Editing a nanobody against a LytR/AlgR family response regulator

The target is a DNA-binding LytR/AlgR family response regulator from Novosphingobium.

Target sequence: MIVEDEFLVALQLEDIILDCGYEVVATVPDMASCSAICDAPAVALVDLNLRDGPTGPLIAKMLSERYGTRIIYVTANSGQIGDPAETALGVVHKPFSRAAIEDAIAYALDETRTLRRPFELQQIEQVAFARVA

Starting nanobody, numbered sequentially along the chain: QVKLQESGGGLVQPGGSLRLSCASSVPISSLNSMGWYRQAPGKQRELVAGITESGHTRYADSVKGRFTISRDDAKNTVFLQMNSLTTEDTAVYYCNALRLSDSSLDNYWGQGTQVTVSS

Co-folded model of the target and the binder:
């Protein structure tokens, strides 16, 4: 799944996913469009700032909670993540390369968890969590 | 540094057709994706259609089945064939291109071409 309000950026992400041999189940530009999703996505590429405001973090949490979707944030500003989704795997910074997106998706889809974290899939800077304790 | 020039707009009756062209100052094979947006008076700019360097296309729901985006690399041009036009299609149509590199994500816009659908 792709969450991105800039159409040509979203279209480029779709092209990368399709070239890898995967399916794109949905591409949505805002929170309102997420209610129409029929299939549970395994992985979502989520931008933080969308046309309806900074709703990307909310969309990521909803997908994580409802479907267990693995979240890759794709953004120019990782400081806006706030409290990350429980299934979030990391951040790919904009501008992104094709290889960065390909490697991040392969990592996210690896059910065996044997792939190493790609260099361009950065760890999320986390606020200390009382719930971890 | 990338310049986009739209042409082919004009006045057409409902049910008519127009073909818009977007000529690029650089080879369109060097652009990752290109597309068309439109803006009617008092409305926000909205997506119409897009095409990638690999030929993957996407359309707004309001134009599916009526509009076709295509590219001609030899002419450095992207086309929008618009059929079965209605008054709802009246707008300024803008060409847009994306160039993605390891260090930048650049958007380029044309100046726009007016399409008016009126009896």
């Amino acid at each position: 799944m792709i969450v991105e309000d800039e159409f040509l950026v979203a279209l480029q992400l779709e092209d990368i996913i399709l070239d890898c041999g995967y399916e794109v189940v949905a591409t949505v530009p805002d929170m309102a469009s997420c209610s129409a999703i029929c299939d549970a996505p395994a992985v979502a590429l989520v931008d933080l700032n969308l046309r309806d405001g900074p709703t990307g973090p909310l969309i990521a949490k909803m997908l994580s909670e409802r479907y267990g979707t693995r979240i890759i944030y794709v953004t120019a500003n990782s400081g806006q993540i706030g409290d990350p989704a429980e299934t979030a795997l990391g951040v790919v910074h904009k501008p992104f390369s094709r290889a960065a997106i390909e490697d991040a998706i392969a990592y996210a889809l690896d059910e065996t968890r044997t792939l190493r974290r790609p260099f361009e899939l950065q760890q999320i800077e986390q606020v200390a969590f009382a719930r971890v304790a | 540094q990338v310049k986009l020039q739209e042409s082919g707009g004009g006045l057409v009756q409902p049910g008519g057709s127009l073909r818009l062209s977007c000529a690029s100052s650089v080879p369109i094979s060097s652009l990752n994706s290109m597309g068309w947006y439109r803006q009617a008076p008092g409305k926000q700019r909205e997506l119409v259609a897009g095409i990638t360097e690999s030929g993957h296309t996407r359309y707004a729901d309001s134009v599916k089945g009526r509009f076709t985006i295509s590219r001609d690399d030899a002419k450095n041009t992207v086309f929008l064939q618009m059929n079965s036009l209605t008054t709802e299609d009246t707008a300024v149509y803008y060409c847009n291109a994306l160039r993605l590199s390891d260090s930048s994500l650049d958007n380029y816009w044309g100046q726009g071409t007016q399409v008016t659908v009126s009896s």

All structures and effects on binding described here are computed by a model, not measured.

What does Gly35Lys/Ser101Leu do to the starting nanobody, our first baseline? The pair is predicted to be strongly damaging and is dropped. In the baseline, Gly35 in CDR1 just grazes the target's Leu8, and Ser101 in CDR3 brushes its Pro95 and Phe96. The variant cannot be placed reliably on the target. A long, charged lysine may fit poorly beside a leucine, but either edit could be responsible.

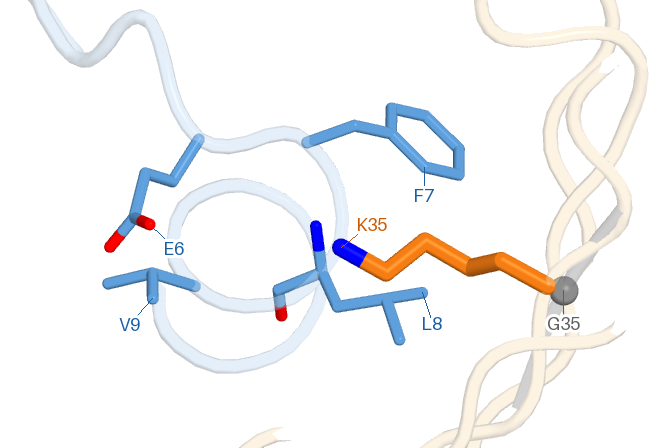
Gly35Lys is overlaid on the baseline pose, with the old residue in gray, the new side chain in orange and target Glu6, Phe7, Leu8 and Val9 in blue. Throughout, dashed lines are the polar contacts of just the one model drawn; the text follows the consensus of the predictions, so the two can differ.

How does Gly35Val/Leu98Val fare? Predicted affinity is lower, so the baseline stands. Leu98 in CDR3 rests against Leu8 and Val9 on a target helix, and the variant has no dependable pose. Valine may be too short to replace that leucine, or too bulky to replace the glycine.

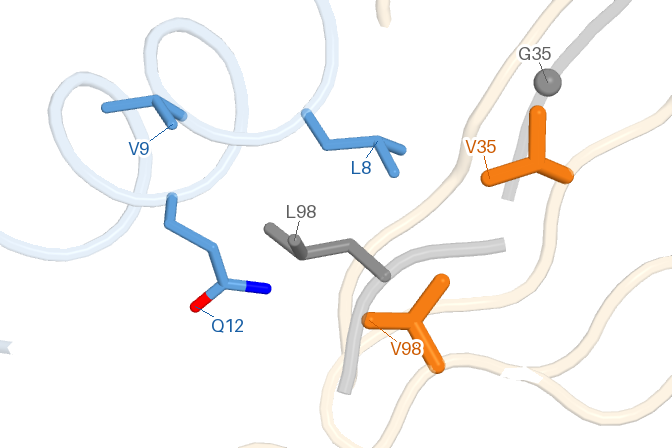
Gly35Val/Leu98Val is shown with target Leu8, Val9 and Gln12.

What about Ser104Gly in CDR3? It is predicted to be highly deleterious and is discarded. Ser104 makes only glancing contact with target Pro95, yet without it the binding pose becomes uncertain. The contacts do not explain so large a loss, though glycine's flexibility might unsettle the loop.

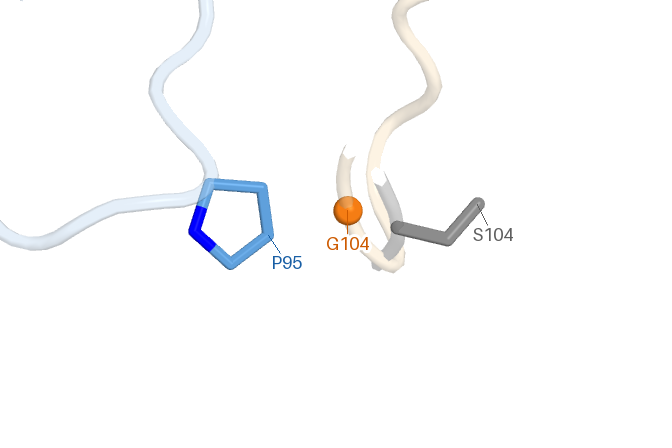
Ser104Gly is overlaid on the baseline pose beside target Pro95.

What happens with Leu98Trp? This edit is predicted to be damaging, and leucine stays. Its fit against target Leu8 and Val9 gives way to a complex that cannot be modelled with confidence. Both side chains are hydrophobic, so the size and rigidity of the tryptophan ring are the likelier problem.

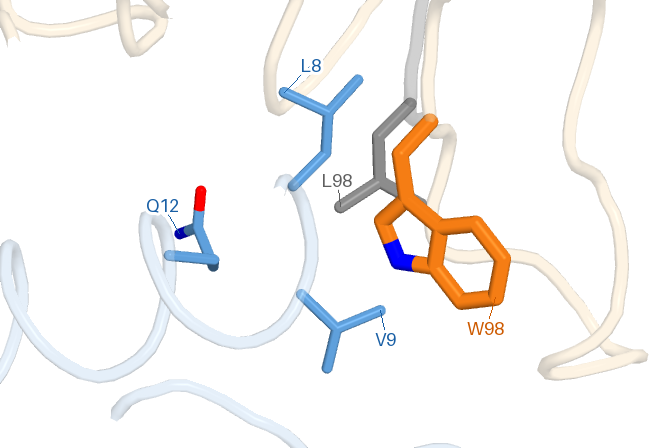
Leu98Trp is shown with target Leu8, Val9 and Gln12.

How does the design respond to Asn107Tyr? Predicted affinity is higher, and this becomes the baseline. The CDR3 asparagine only skims target Glu6, and tyrosine adds just a light touch on Val9. More happens elsewhere: the binder's Glu53 and the backbone of its Asn32 gain hydrogen bonds to target Gln12, while its Leu105 trades packing on target Val9 for Lys94. The benefit may therefore be indirect, through how the loops settle.

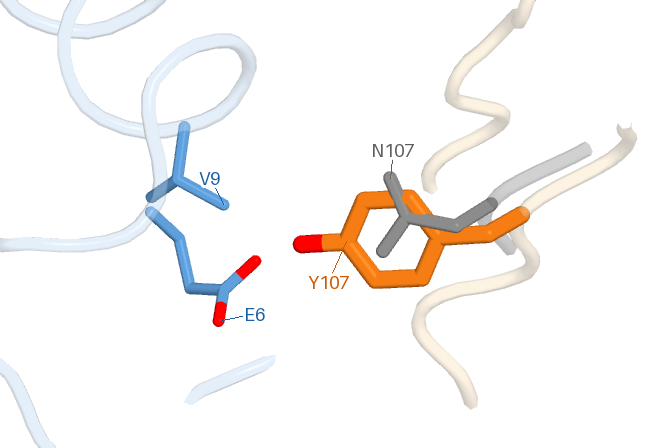
Asn107Tyr is shown with target Glu6 and Val9.

What follows from Thr57Val/Leu100Tyr? The combination is predicted to be deleterious and is not kept. Position 57 in CDR2 grazes target Leu11 either way. At position 100 in CDR3, tyrosine keeps leucine's contact with target Gln12 but lies against Pro95 instead of Phe96. The binder's Tyr107 gains packing on target Leu8, but both newly won hydrogen bonds to Gln12 disappear, along with Asn32's packing there. These losses may explain the result, though neither edit can be singled out.

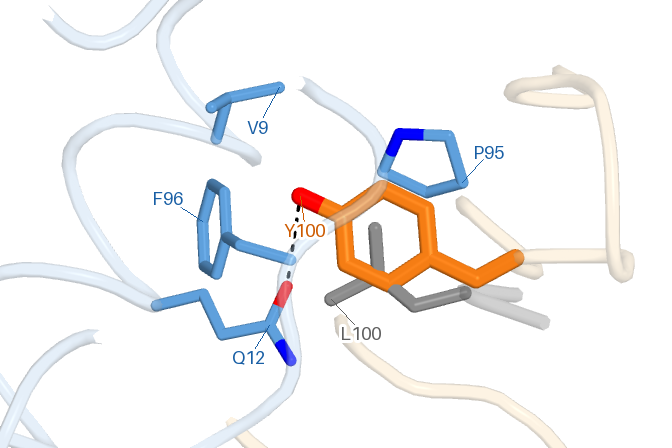
Leu100Tyr is shown with target Val9, Gln12, Pro95 and Phe96.

What is the effect of Ser33Arg in CDR1? Predicted affinity is far lower, so serine remains. Ser33 nestles against target Leu8 and hydrogen-bonds to both that residue's backbone and Gln12. No convincing pose emerges with arginine, which is probably too long for such close quarters.

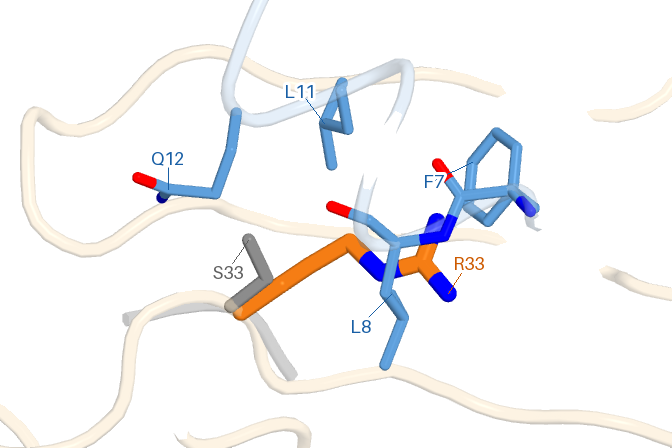
Ser33Arg is overlaid on the baseline pose with target Phe7, Leu8, Leu11 and Gln12.

Where does Ser54Val/Ser101His lead? It is predicted to be severely damaging and is set aside. Ser54 in CDR2 hydrogen-bonds to target Asp15, whereas Ser101 hardly reaches target Pro95. The variant's placement is unreliable. Valine has no hydroxyl to offer the aspartate, a plausible cost, but both rounds that alter Ser101 have fared very poorly, so that edit may matter too.

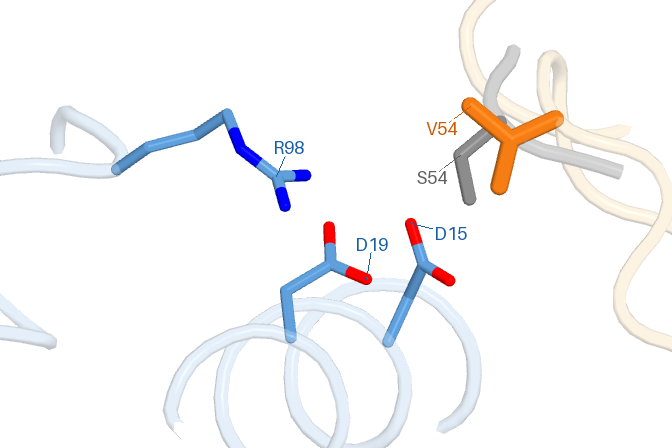
Ser54Val is shown with target Asp15, Asp19 and Arg98.

What does Leu105Met do? It is predicted to be advantageous and joins the baseline. This CDR3 leucine lies against target Lys94 and Pro95, and methionine holds both while also reaching Val9. Its flexible, unbranched chain seems suited to spanning the target's loop and helix.

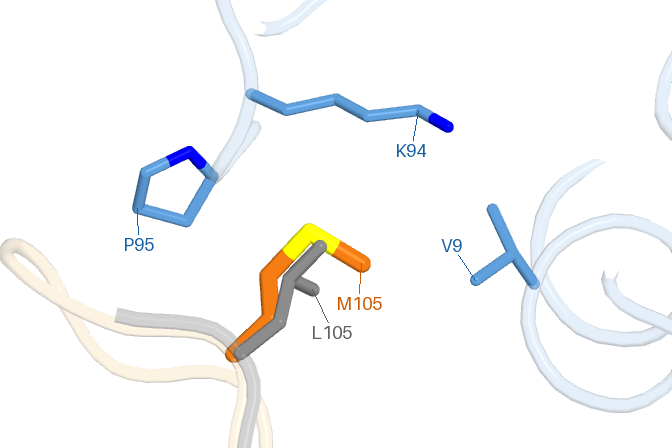
Leu105Met is shown with target Val9, Lys94 and Pro95.

How does His56Tyr in CDR2 compare? Predicted affinity is higher, and the edit is carried forward. Histidine contacts target Leu11, Asp15 and Leu18 and hydrogen-bonds to Glu14. Tyrosine preserves all of this and also packs against Glu14, while the binder's Arg58 gains contact with target Leu11. A larger ring with a polar tip appears to suit this mix of leucines and acids.

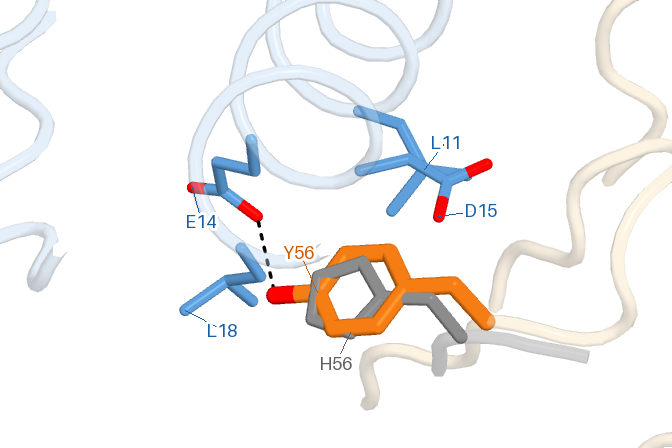
His56Tyr is shown with target Leu11, Glu14, Asp15 and Leu18.

And Tyr56Arg at the same position? The edit is predicted to be deleterious, so tyrosine stays. Arginine forms salt bridges with target Asp15 and Asp19 and still meets Leu18, and the binder's Glu53 pairs with target Arg98. However, position 56 lets go of target Leu11 and Glu14, the binder's Arg58 stops packing on Glu14, and its Asn32 loses the hydrogen bond to target Gln12. The added charge pairs apparently do not repay those losses.

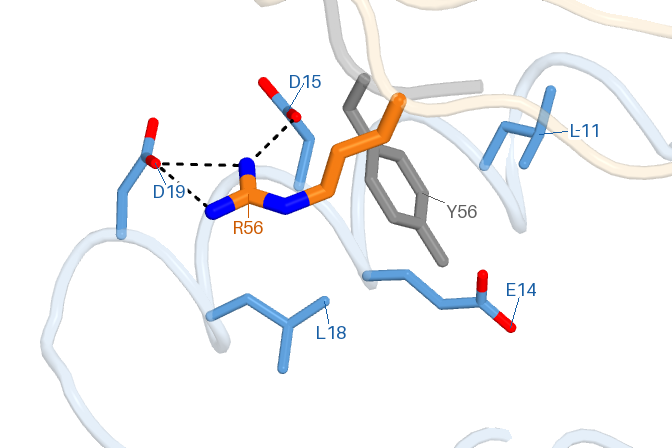
Tyr56Arg is shown with target Leu11, Glu14, Asp15, Leu18 and Asp19.

What comes of Leu98Met? It is predicted to be neutral, and the baseline keeps leucine. Methionine covers the same target residues, Leu8 and Val9, although the binder's Arg58 and Asn96 lose their packing on target Leu11 and Leu8, respectively. Taken with the tryptophan round and the less conclusive valine round, this suggests a preference for a medium-sized hydrophobic chain.

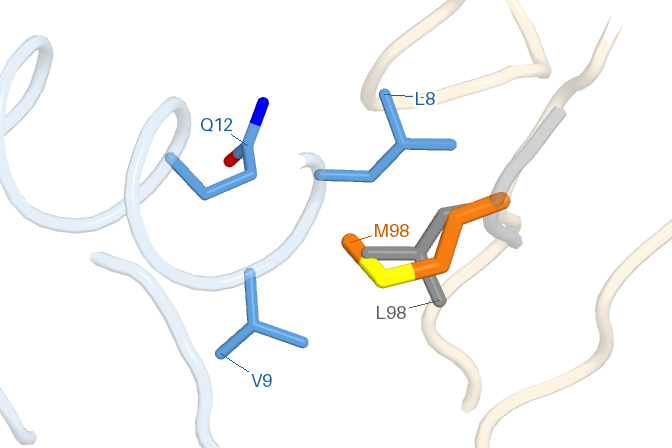
Leu98Met is shown with target Leu8, Val9 and Gln12.

How does Arg58Lys/Asn96Arg turn out? The pair is predicted to be beneficial, and both edits enter the baseline. Lys58 in CDR2 keeps arginine's packing on target Phe7, Leu11 and Glu14, and its salt bridge to Glu14. Arg96 in CDR3 retains asparagine's contact with target Leu8 and adds a salt bridge to Glu6, while the binder's Tyr107 now settles against target Glu6 and Val9. The new bridge is a tempting explanation, but neither edit is tested alone.

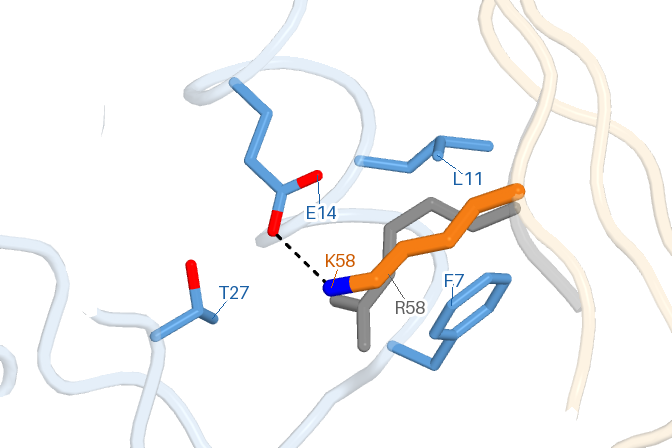
Arg58Lys is shown with target Phe7, Leu11, Glu14 and Thr27.

What about Asn32Ser in CDR1? Predicted affinity is essentially unchanged, and asparagine is retained. Both residues lie against target Gln12 and hydrogen-bond to it through their own backbone, which may be why the swap matters little. The binder's Leu100 gains contact with target Pro95, and its Glu53 no longer sits close to the like-charged target Asp15, without evident benefit.

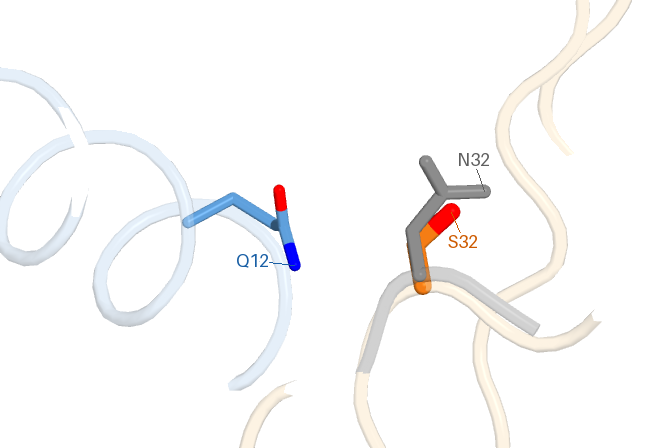
Asn32Ser is shown with target Gln12.

What does Ala97Ile in CDR3 bring? It is predicted to be tolerated, with no clear gain, and is not adopted. Either residue only brushes target Leu8, so the extra bulk seems to add little to the interface.

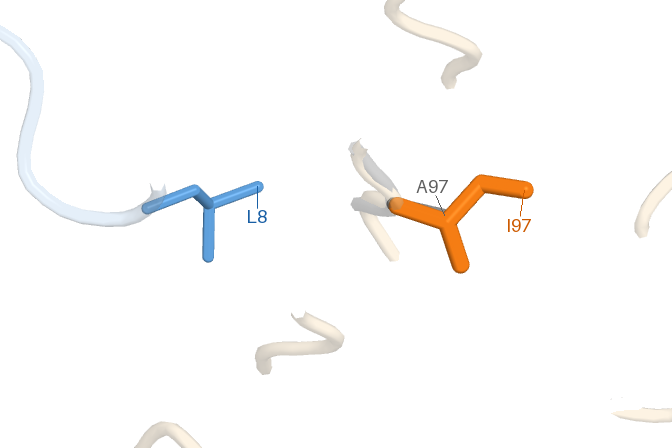
Ala97Ile is shown with target Leu8.

How does Gly50Phe in CDR2 fare? Predicted affinity is much lower, and glycine stays. Gly50 scarcely meets target Phe7 and Leu11, whereas phenylalanine presses against both and against Leu8. But the nanobody shifts: its Ser33 loses both packing and hydrogen bonding to target Leu8, and its Asn32 loses the bond to target Gln12. The ring probably acts as a wedge, making its own contacts at the expense of CDR1.

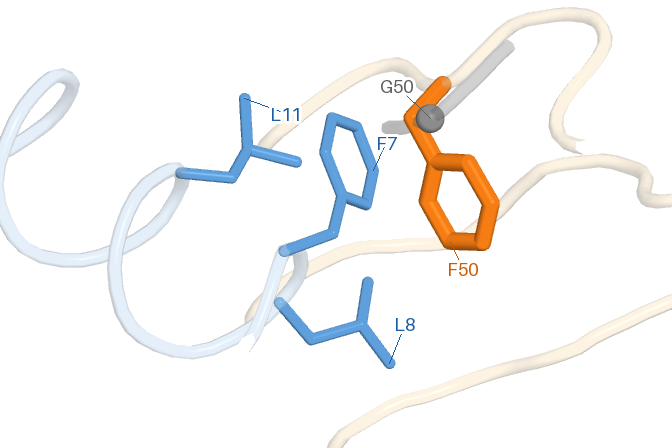
Gly50Phe is shown with target Phe7, Leu8 and Leu11.

The best design carries His56Tyr/Arg58Lys/Asn96Arg/Leu105Met/Asn107Tyr, and its predicted affinity is far higher than that of the starting nanobody, with a confidently modelled interface.

Final sequence: QVKLQESGGGLVQPGGSLRLSCASSVPISSLNSMGWYRQAPGKQRELVAGITESGYTKYADSVKGRFTISRDDAKNTVFLQMNSLTTEDTAVYYCRALRLSDSSMDYYWGQGTQVTVSS

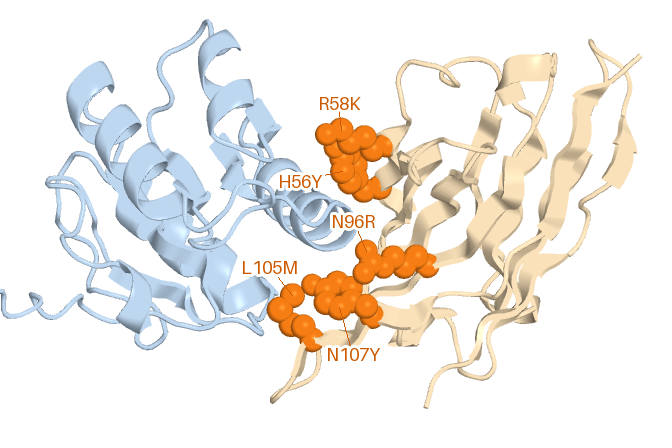
The final complex is shown with the target in pale blue, the binder in pale orange and the side chains that differ from the start as orange spheres.

For this target, the predictions favor a binder that covers the hydrophobic helix residues Phe7, Leu8, Val9 and Leu11 with well-fitted side chains. On the binder, that means framework Leu47 against target Phe7, leucine or methionine at 98, and tyrosine rather than histidine or arginine at 56. The binder's Leu100 and Met105 extend this cover to the target loop from Lys94 to Phe96, and its Tyr107 lies over target Glu6 and Val9.

Around that patch, the predictions favor matched polar partners: positive side chains at binder positions 58 and 96 for target Glu14 and Glu6, small hydroxyl-bearing ones at 52 and 54 for target Asp15, and serine at 33 for the target's Leu8 backbone and Gln12. That glutamine also bonds to the binder's Glu53 and the backbone at position 32. The predictions argue against bulky residues at binder positions 33, 50 and 98, against glycine at 104 and, less certainly because those edits come in pairs, against replacing Gly35, Ser54, Leu100 or Ser101.